# Nanobody mutations against a HEPN domain-containing protein

The target is a HEPN domain-containing protein from the Bacteroidota/Chlorobiota group.

Target sequence: MNEQTRMDYIKYRFEKAYESLNDAKLLAQNKRWNSCVNRLYYAAFYSVIALLLTDNYDGLTHDGTRSQFNLKYIKDGKIDKEFGKLYSKLFDWRQKGDYGDLFDFTEEQVSPLINPTEKLLIEIQKRIIISTEE

Starting nanobody, numbered sequentially along the chain: EVQLVESGGGLVQPGGSLRLSCAASGRTFFFYSMGWFRQAPGKGRELVASITAYIGTTYYPDSVEGRFTISRDNAKRMVYLQMNSLRAEDTAVYYCAATLSLGARDEYDYWGQGTQVTVSS

Modelled complex:
């Protein structure tokens, strides 16, 4: 993949990440907490996919993306470990929300994740900028 | 990081118009939300227009709503501020600024040197 095509894919993925984050905020305003968690996860997921494109990793599986993010950015401290914990929580809770018909998340559980998810997107953008300017 | 250079300031009569430009450097311009700030002598900087990255949502405070318009051209890496119906209170140094923050109304990380706008008879 050439550099311009990679930058176009990164732009596209961040557009989807920000759309998902905005959707999560609207769902939270309407007290739709399971759907809010789903959108928070996809905001994080799309941003991490964009980051991994700078490493020439273009896999799109949920498990593969989490594994590569932890290995390349969390383990050696390039991104603060608290963001790795956040990503894993969103990963797990999105699966619970998707497959657990009897499981409902609460405001107290989900609302505190919104701001940290936004901060994660910003940290990922900072890492992509560093990689692109090298 | 992104570097910003403003231009287009000058002297204009009340009721006149002026267009400010901000040239940005770097391949990562499209990540940034952009804003125009102004600072009159003895006052703090105030946001007068912002435009978000990606979607391009704009914001204006009441003091300039309907008179100022922000726009961006990602291909040319330019941000513009069209100022119409200028008043003496619009006299200030105008700064272009960039941020990664969502909403584009919070803290800005990167700043130009500023361009003077003077509205006087």
């Amino acid at each position: 993949m050439n550099e311009q095509t990679r930058m176009d894919y990164i732009k596209y993925r961040f557009e989807k990440a920000y759309e998902s984050l905005n959707d999560a905020k609207l769902l939270a305003q309407n007290k739709r907490w399971n759907s809010c968690v789903n959108r928070l996860y996809y905001a994080a997921f799309y941003s991490v996919i964009a980051l991994l494109l700078t490493d020439n990793y273009d896999g799109l599986t949920h498990d593969g993306t989490r594994s590569q993010f932890n290995l390349k950015y969390i383990k050696d401290g390039k991104i603060d470990k608290e963001f790795g914990k956040l990503y894993s929580k969103l990963f797990d809770w999105r699966q619970k929300g998707d497959y657990g018909d009897l499981f409902d998340f609460t405001e107290e559980q989900v609302s505190p994740l919104i701001n940290p998810t936004e901060k994660l997107l910003i940290e990922i953008q900072k890492r992509i900028i560093i990689s692109t300017e090298e | 990081e992104v570097q910003l250079v403003e231009s287009g300031g000058g002297l204009v009569q009340p009721g006149g118009s002026l267009r400010l430009s901000c040239a940005a450097s770097g391949r990562t311009f499209f990540f940034y939300s952009m804003g125009w700030f102004r600072q009159a002598p003895g006052k703090g900087r105030e946001l007068v227009a912002s435009i978000t990255a990606y979607i391009g949502t704009t914001y204006y405070p009441d003091s300039v709503e309907g008179r100022f318009t922000i726009s961006r051209d990602n291909a040319k890496r330019m941000v513009y501020l069209q100022m119409n119906s200028l008043r003496a209170e619009d006299t200030a140094v105008y700064y272009c600024a960039a941020t990664l923050s969502l909403g584009a109304r919070d803290e800005y990380d990167y700043w130009g040197q500023g361009t003077q706008v003077t509205v006087s008879s």

All structures and outcomes here come from computational prediction, not measurement.

## Ala53 to Pro and Ile55 to Asp

Q: In the binder's CDR2, Ala53 makes no steady contact and Ile55 grazes the target's Asn22. What happens with proline at 53 and aspartate at 55?

A: The design far outperforms the start in silico and becomes the reference, the design to mutate and compare against. Asp55 rests against the target's Tyr18, and binder Leu100 gains a backbone hydrogen bond to target Gln125. Pro53 makes no steady contact but may stiffen the loop. Neither mutation can be credited alone.

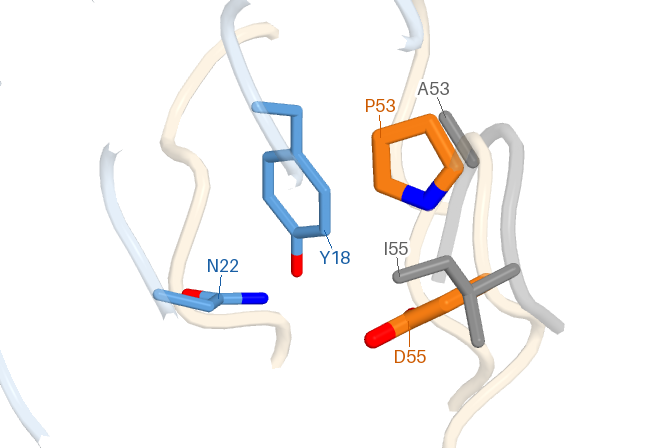
Ala53 to Pro and Ile55 to Asp near target Tyr18 and Asn22, with old side chains gray, new ones orange and target residues blue. The close-ups each come from a single predicted structure, whose polar contacts are dashed; the text follows the consensus of the predictions, so the two can differ.

## Leu100 to Phe

Q: Besides that hydrogen bond, Leu100 in CDR3 lies against the target's Lys126 and Ile129. How does phenylalanine fare?

A: It ranks far worse, so leucine stays. Phe100 touches both residues but loses the bond to Gln125, perhaps because the bulky ring displaces the backbone.

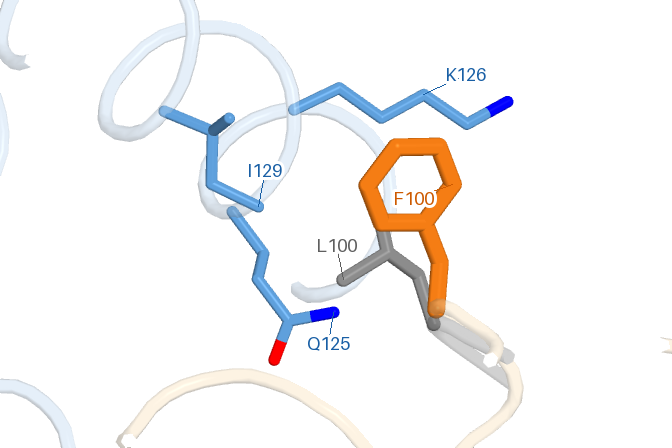
Leu100 to Phe, with target Gln125, Lys126 and Ile129.

## Leu102 to Val

Q: Leu102, also in CDR3, meets the target's Tyr18, Glu118, Leu121 and Ile122. What does valine do here?

A: The design underperforms in silico and is dropped. Val102 reaches only Tyr18, and the binder's Leu100 loses its hydrogen bond. Valine is probably too short to span this largely nonpolar patch.

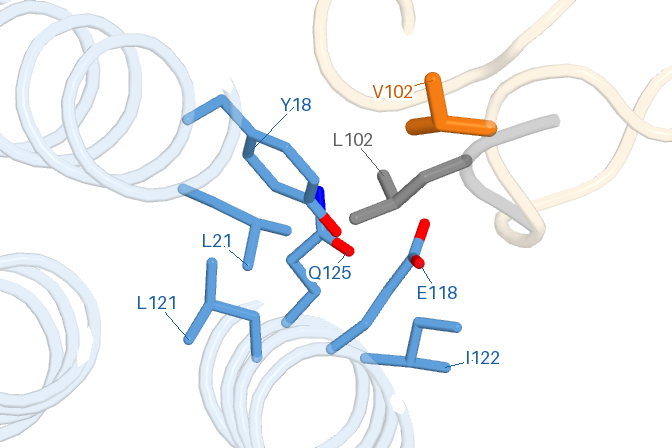
Leu102 to Val, with target Tyr18, Glu118, Leu121 and Ile122.

## Leu100 to Ile

Q: Leu100 engages the target's Gln125, Lys126 and Ile129. How does its isomer compare?

A: Isoleucine ranks worse and is not kept. All three contacts survive, so they do not explain the result. Branching next to the backbone may suit this loop less well.

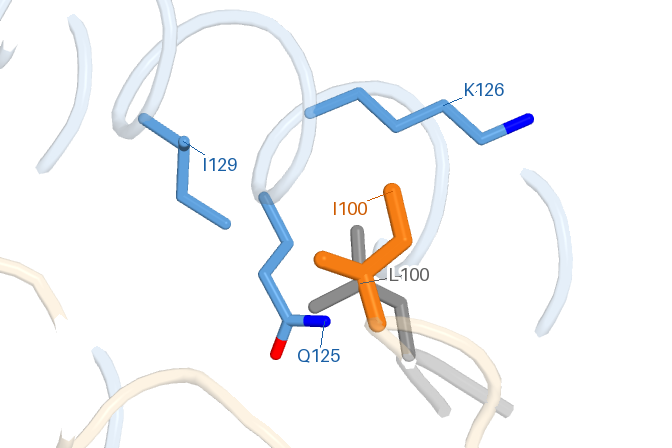
Leu100 to Ile, with target Gln125, Lys126 and Ile129.

## Leu100 to Gln and Leu102 to Met

Q: These leucines cover the target's Lys126 and Ile129 and the patch around its Tyr18, respectively. What if they become glutamine and methionine?

A: The pair underperforms in silico, leaving the reference unchanged. Gln100 keeps the backbone hydrogen bond but loses Lys126, while Met102 adds target Phe14 and a backbone hydrogen bond to Tyr18. A polar residue at 100 may cost more than methionine offers, but the effects are not separated.

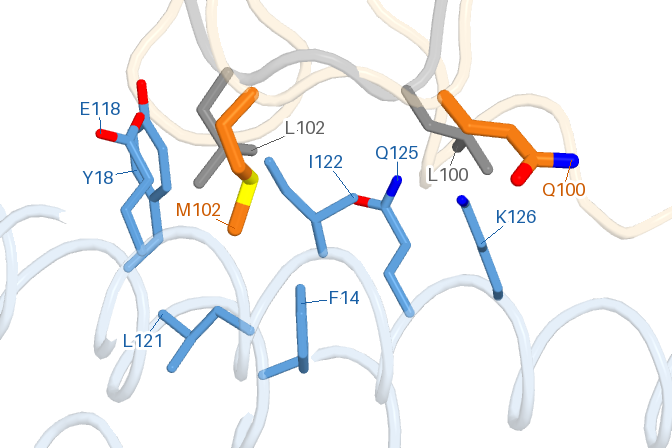
Leu100 to Gln and Leu102 to Met, with target Phe14, Tyr18, Gln125 and Lys126.

## Phe30 to Arg

Q: Phe30 in CDR1 leans on the target's Lys11 and Glu15. What follows if it becomes arginine?

A: The design ranks far worse and is discarded. The prediction cannot place it confidently on the target. Losing the ring and bringing positive charge near Lys11 could both contribute.

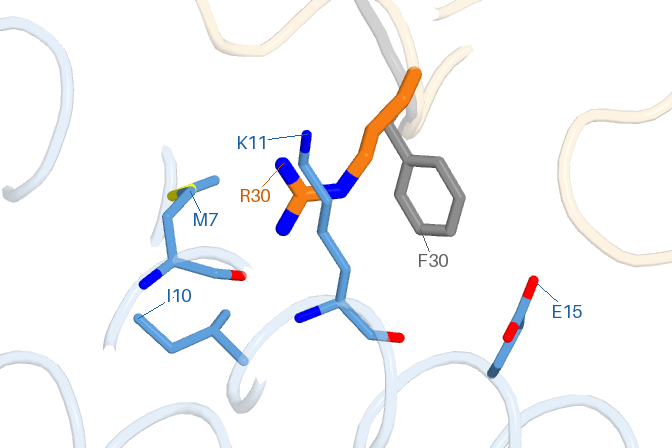
Phe30 to Arg, laid onto the earlier design's pose, with target Met7, Ile10, Lys11 and Glu15.

## Phe31 to Met

Q: Phe31 in CDR1 sits among the target's Met7, Phe14, Ile128 and Ile129. What is the effect of methionine?

A: It outperforms the reference in silico and is carried forward. Met31 gives up Met7 and Phe14, keeps both isoleucines, and lies against target Gln125, hydrogen bonding to it through the backbone. Binder Arg27 and Thr28 gain backbone hydrogen bonds to target Glu133. A flexible nonpolar side chain may let the loop settle more favorably.

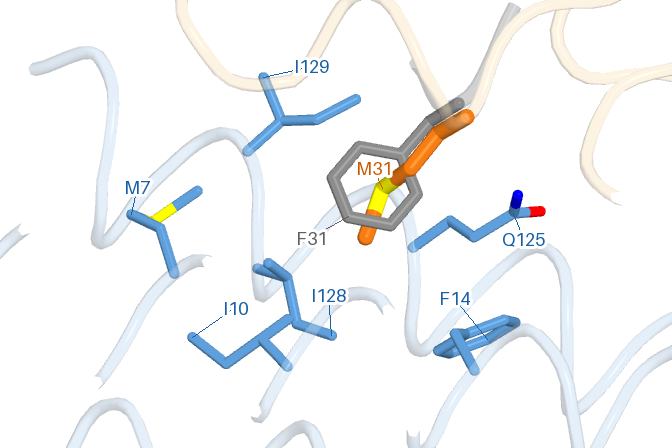
Phe31 to Met, with target Met7, Phe14, Gln125, Ile128 and Ile129.

## Tyr54 to Leu

Q: Tyr54 in CDR2 lies across the target's Phe14, Glu15 and Tyr18 and hydrogen bonds to its Gln125. How does leucine do?

A: It ranks far worse, and tyrosine stays. No reliable binding pose emerges. Leucine has neither a flat ring nor a hydroxyl, and this site may need both.

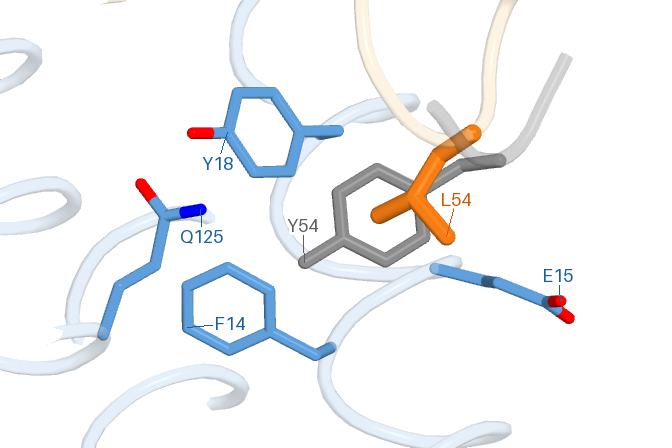
Tyr54 to Leu, with target Phe14, Glu15, Tyr18 and Gln125.

## Tyr54 to Phe and Leu102 to Phe

Q: Tyr54 makes those same contacts, and in the current reference Leu102 touches the target's Tyr18 and Glu118. What if both become phenylalanine?

A: The design ranks about level with the reference, which stays. Phe54 keeps the packing but cannot hydrogen bond to Gln125. Phe102 adds the target's Phe14, Leu21, Leu121 and Gln125. A loss and a gain may be cancelling.

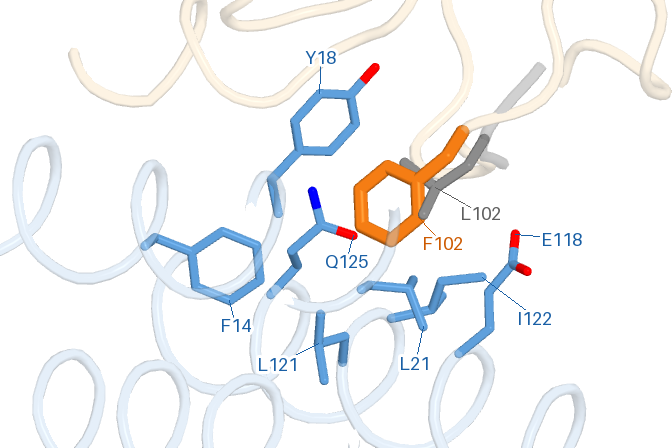
Leu102 to Phe, with target Phe14, Tyr18, Leu21, Glu118, Leu121 and Gln125.

## Tyr54 to Thr

Q: Tyr54 offers a ring to the target's Phe14, Glu15 and Tyr18 and a hydroxyl to its Gln125. What happens with threonine, which also has a hydroxyl?

A: The design underperforms by a wide margin in silico and is set aside. Thr54 touches only Tyr18. It is probably too short to cover the surface or reach Gln125.

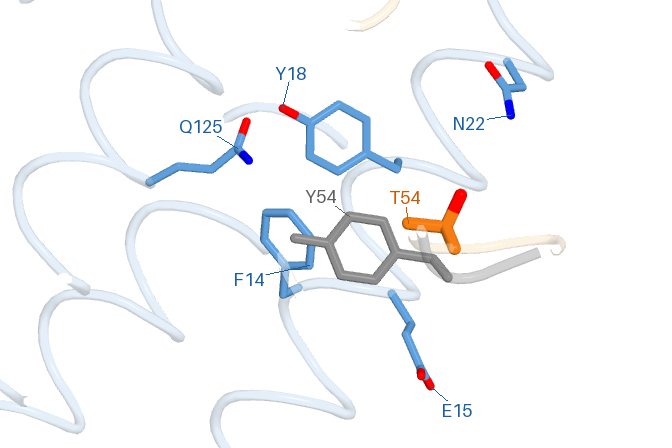
Tyr54 to Thr, with target Phe14, Glu15, Tyr18 and Gln125.

## Tyr32 to Glu and Tyr54 to Leu

Q: Tyr32 in CDR1 rests on the target's Ile129, and Tyr54 on its Phe14, Glu15 and Tyr18. How do glutamate at 32 and leucine at 54 fare together?

A: They rank far worse and are dropped. The binder's placement is uncertain. Leu54 alone does the same, so this reveals little about Glu32.

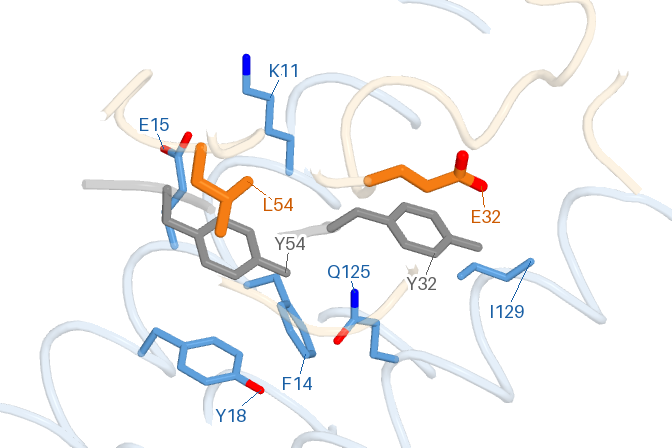
Tyr32 to Glu and Tyr54 to Leu, with target Phe14, Tyr18, Gln125 and Ile129.

## Leu102 to Phe

Q: Leu102 contacts the target's Tyr18 and Glu118. What does phenylalanine do on its own?

A: This design ranks better and becomes the reference. Phe102 keeps both contacts and adds the target's Leu21, Leu121, Ile122 and Gln125, probably filling the space between helices more fully. The gain comes even though binder Asp106 now lies near the similarly charged Glu118. Since adding Phe54 erases the advantage, the Tyr54 hydroxyl appears to contribute.

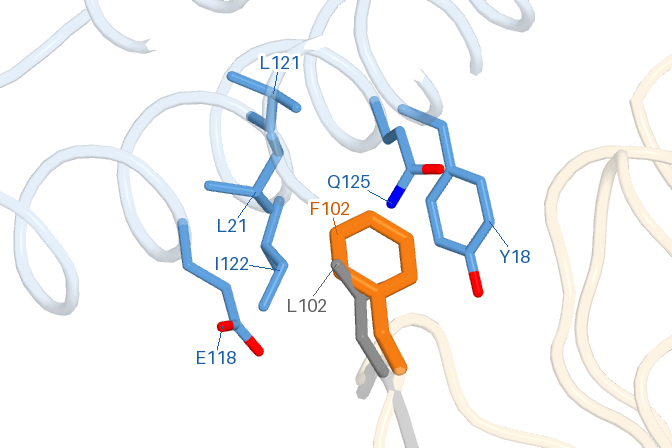
Leu102 to Phe, with target Tyr18, Leu21, Glu118, Leu121, Ile122 and Gln125.

## Phe30 to Met

Q: Phe30 now lies against the target's Met7 and Lys11. How does methionine compare?

A: It underperforms in silico, so phenylalanine remains. Met30 keeps Lys11 but loses Met7. A broad ring seems to cover this stretch of helix better than a slender chain.

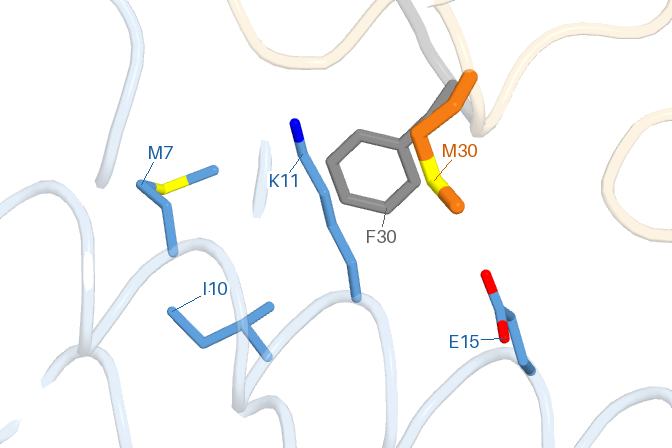
Phe30 to Met, with target Met7, Ile10, Lys11 and Glu15.

## Tyr32 to Met and Phe102 to Glu

Q: Tyr32 touches the target's Ile129, and Phe102 occupies the patch around its Tyr18, Leu121 and Glu118. What if 32 becomes methionine and 102 glutamate?

A: The pair ranks far worse and is not kept. The prediction settles on no dependable pose. Negative charge in a nonpolar site beside Glu118 is a plausible cause, though Met32 may share the blame.

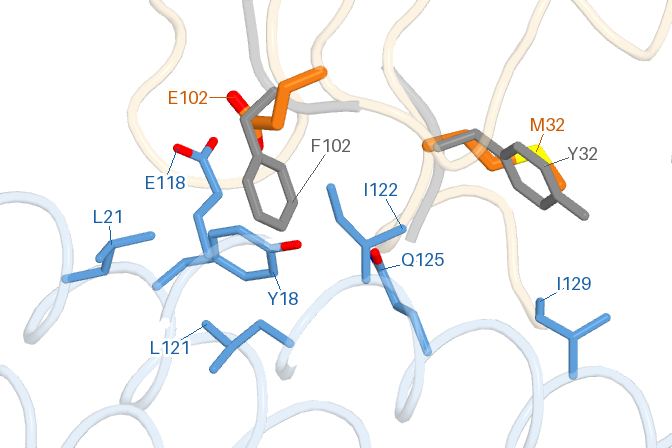
Tyr32 to Met and Phe102 to Glu, with target Tyr18, Glu118, Leu121 and Ile129.

## Phe102 to Ala

Q: Phe102 reaches the target's Tyr18, Leu21, Glu118, Leu121, Ile122 and Gln125. What is the result with alanine?

A: In silico it underperforms badly, and the reference stands. Ala102 retains only Tyr18, and binder Leu100 loses its hydrogen bond to Gln125. As with valine, a small side chain seems to leave the site unfilled and unsettle the loop.

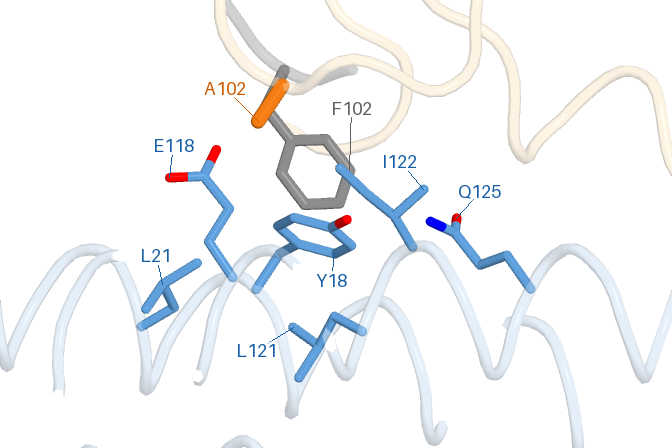
Phe102 to Ala, with target Tyr18, Leu21, Glu118, Leu121, Ile122 and Gln125.

## Phe30 to Trp

Q: Phe30 covers the target's Met7 and Lys11. What does a larger ring system do?

A: Tryptophan ranks about the same and is not adopted. Trp30 keeps both contacts and adds target Ile10. Either aromatic residue seems to serve, with no clear reward for extra size.

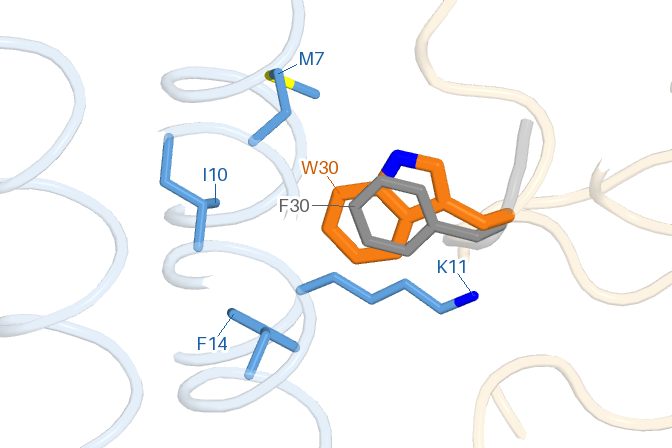
Phe30 to Trp, with target Met7, Ile10 and Lys11.

## Gly26 to Asp and Tyr32 to Phe

Q: In CDR1, Gly26 brushes the target's Glu133 and Tyr32 rests on its Ile129. How do aspartate at 26 and phenylalanine at 32 fare?

A: The design ranks worse and is dropped. Phe32 still meets Ile129, which Asp26 only skims. Binder Arg27 gains a salt bridge to target Glu134, but it and Thr28 lose their hydrogen bonds to Glu133. Asp26 may repel the target's acidic tail, though the missing hydroxyl at 32 could also matter.

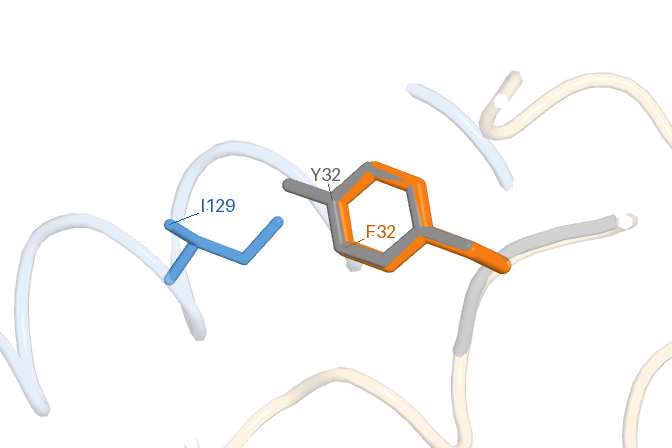
Tyr32 to Phe, with target Ile129.

## Gly26 to Lys

Q: Gly26 makes only glancing contact with the target's Glu133. What happens with lysine?

A: The ranking is essentially unchanged, so glycine stays. Lys26 forms a salt bridge with Glu133, while binder Arg27 and Thr28 lose their hydrogen bonds to it. One interaction appears to replace the others.

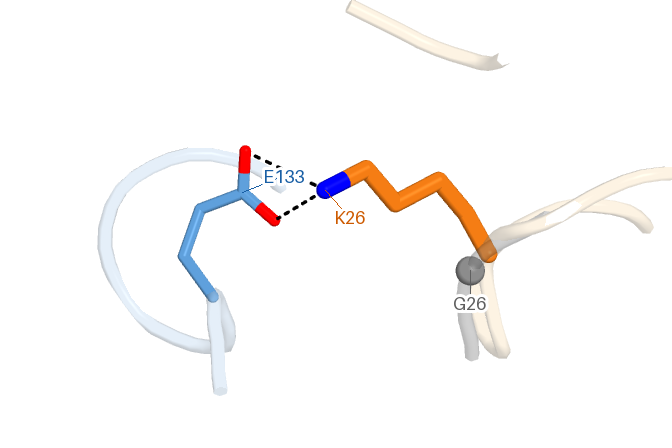
Gly26 to Lys, with target Glu133.

## The final design

The best design carries Ala53 to Pro, Ile55 to Asp, Phe31 to Met and Leu102 to Phe. It ranks far better than the start, and its predicted interface is confident.

Final sequence: EVQLVESGGGLVQPGGSLRLSCAASGRTFFMYSMGWFRQAPGKGRELVASITPYDGTTYYPDSVEGRFTISRDNAKRMVYLQMNSLRAEDTAVYYCAATLSFGARDEYDYWGQGTQVTVSS

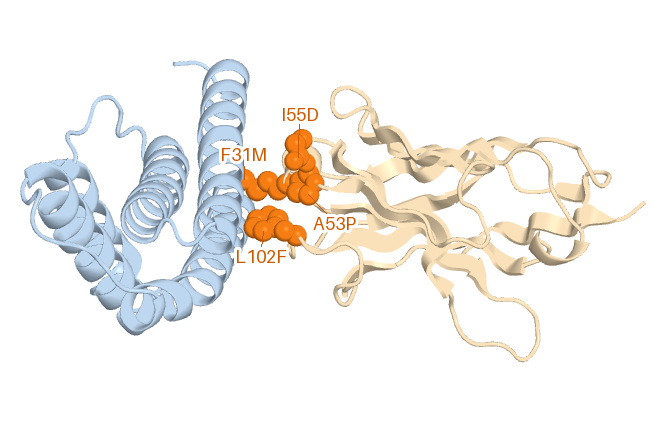
The final complex, with the target pale blue, the binder pale orange and side chains that differ from the start as orange spheres.

## What this target wants from a binder

The predictions favor nonpolar and aromatic side chains across the target's helices. Binder position 102 does best with phenylalanine, which covers target Tyr18, Leu21, Leu121 and Ile122. Position 54 favors tyrosine, with its ring on target Phe14, Glu15 and Tyr18. Position 30 favors phenylalanine or tryptophan against target Met7 and Lys11.

Target Gln125 is a hub, hydrogen bonded by the binder's Tyr54 and the backbone of Leu100, and touched by its Met31 and Phe102. Leucine at 100 and methionine at 31 are preferred, as is the pairing of Pro53 with Asp55. Binder Tyr32 rests on target Ile129 but is never tested alone.

The predictions disfavor small residues at binder position 102, nonaromatic ones at 30 and 54, and phenylalanine or isoleucine at 100. Charge at 30, and probably at 102, is also best avoided. Extra contacts alone, as with Trp30, do not ensure stronger predicted binding.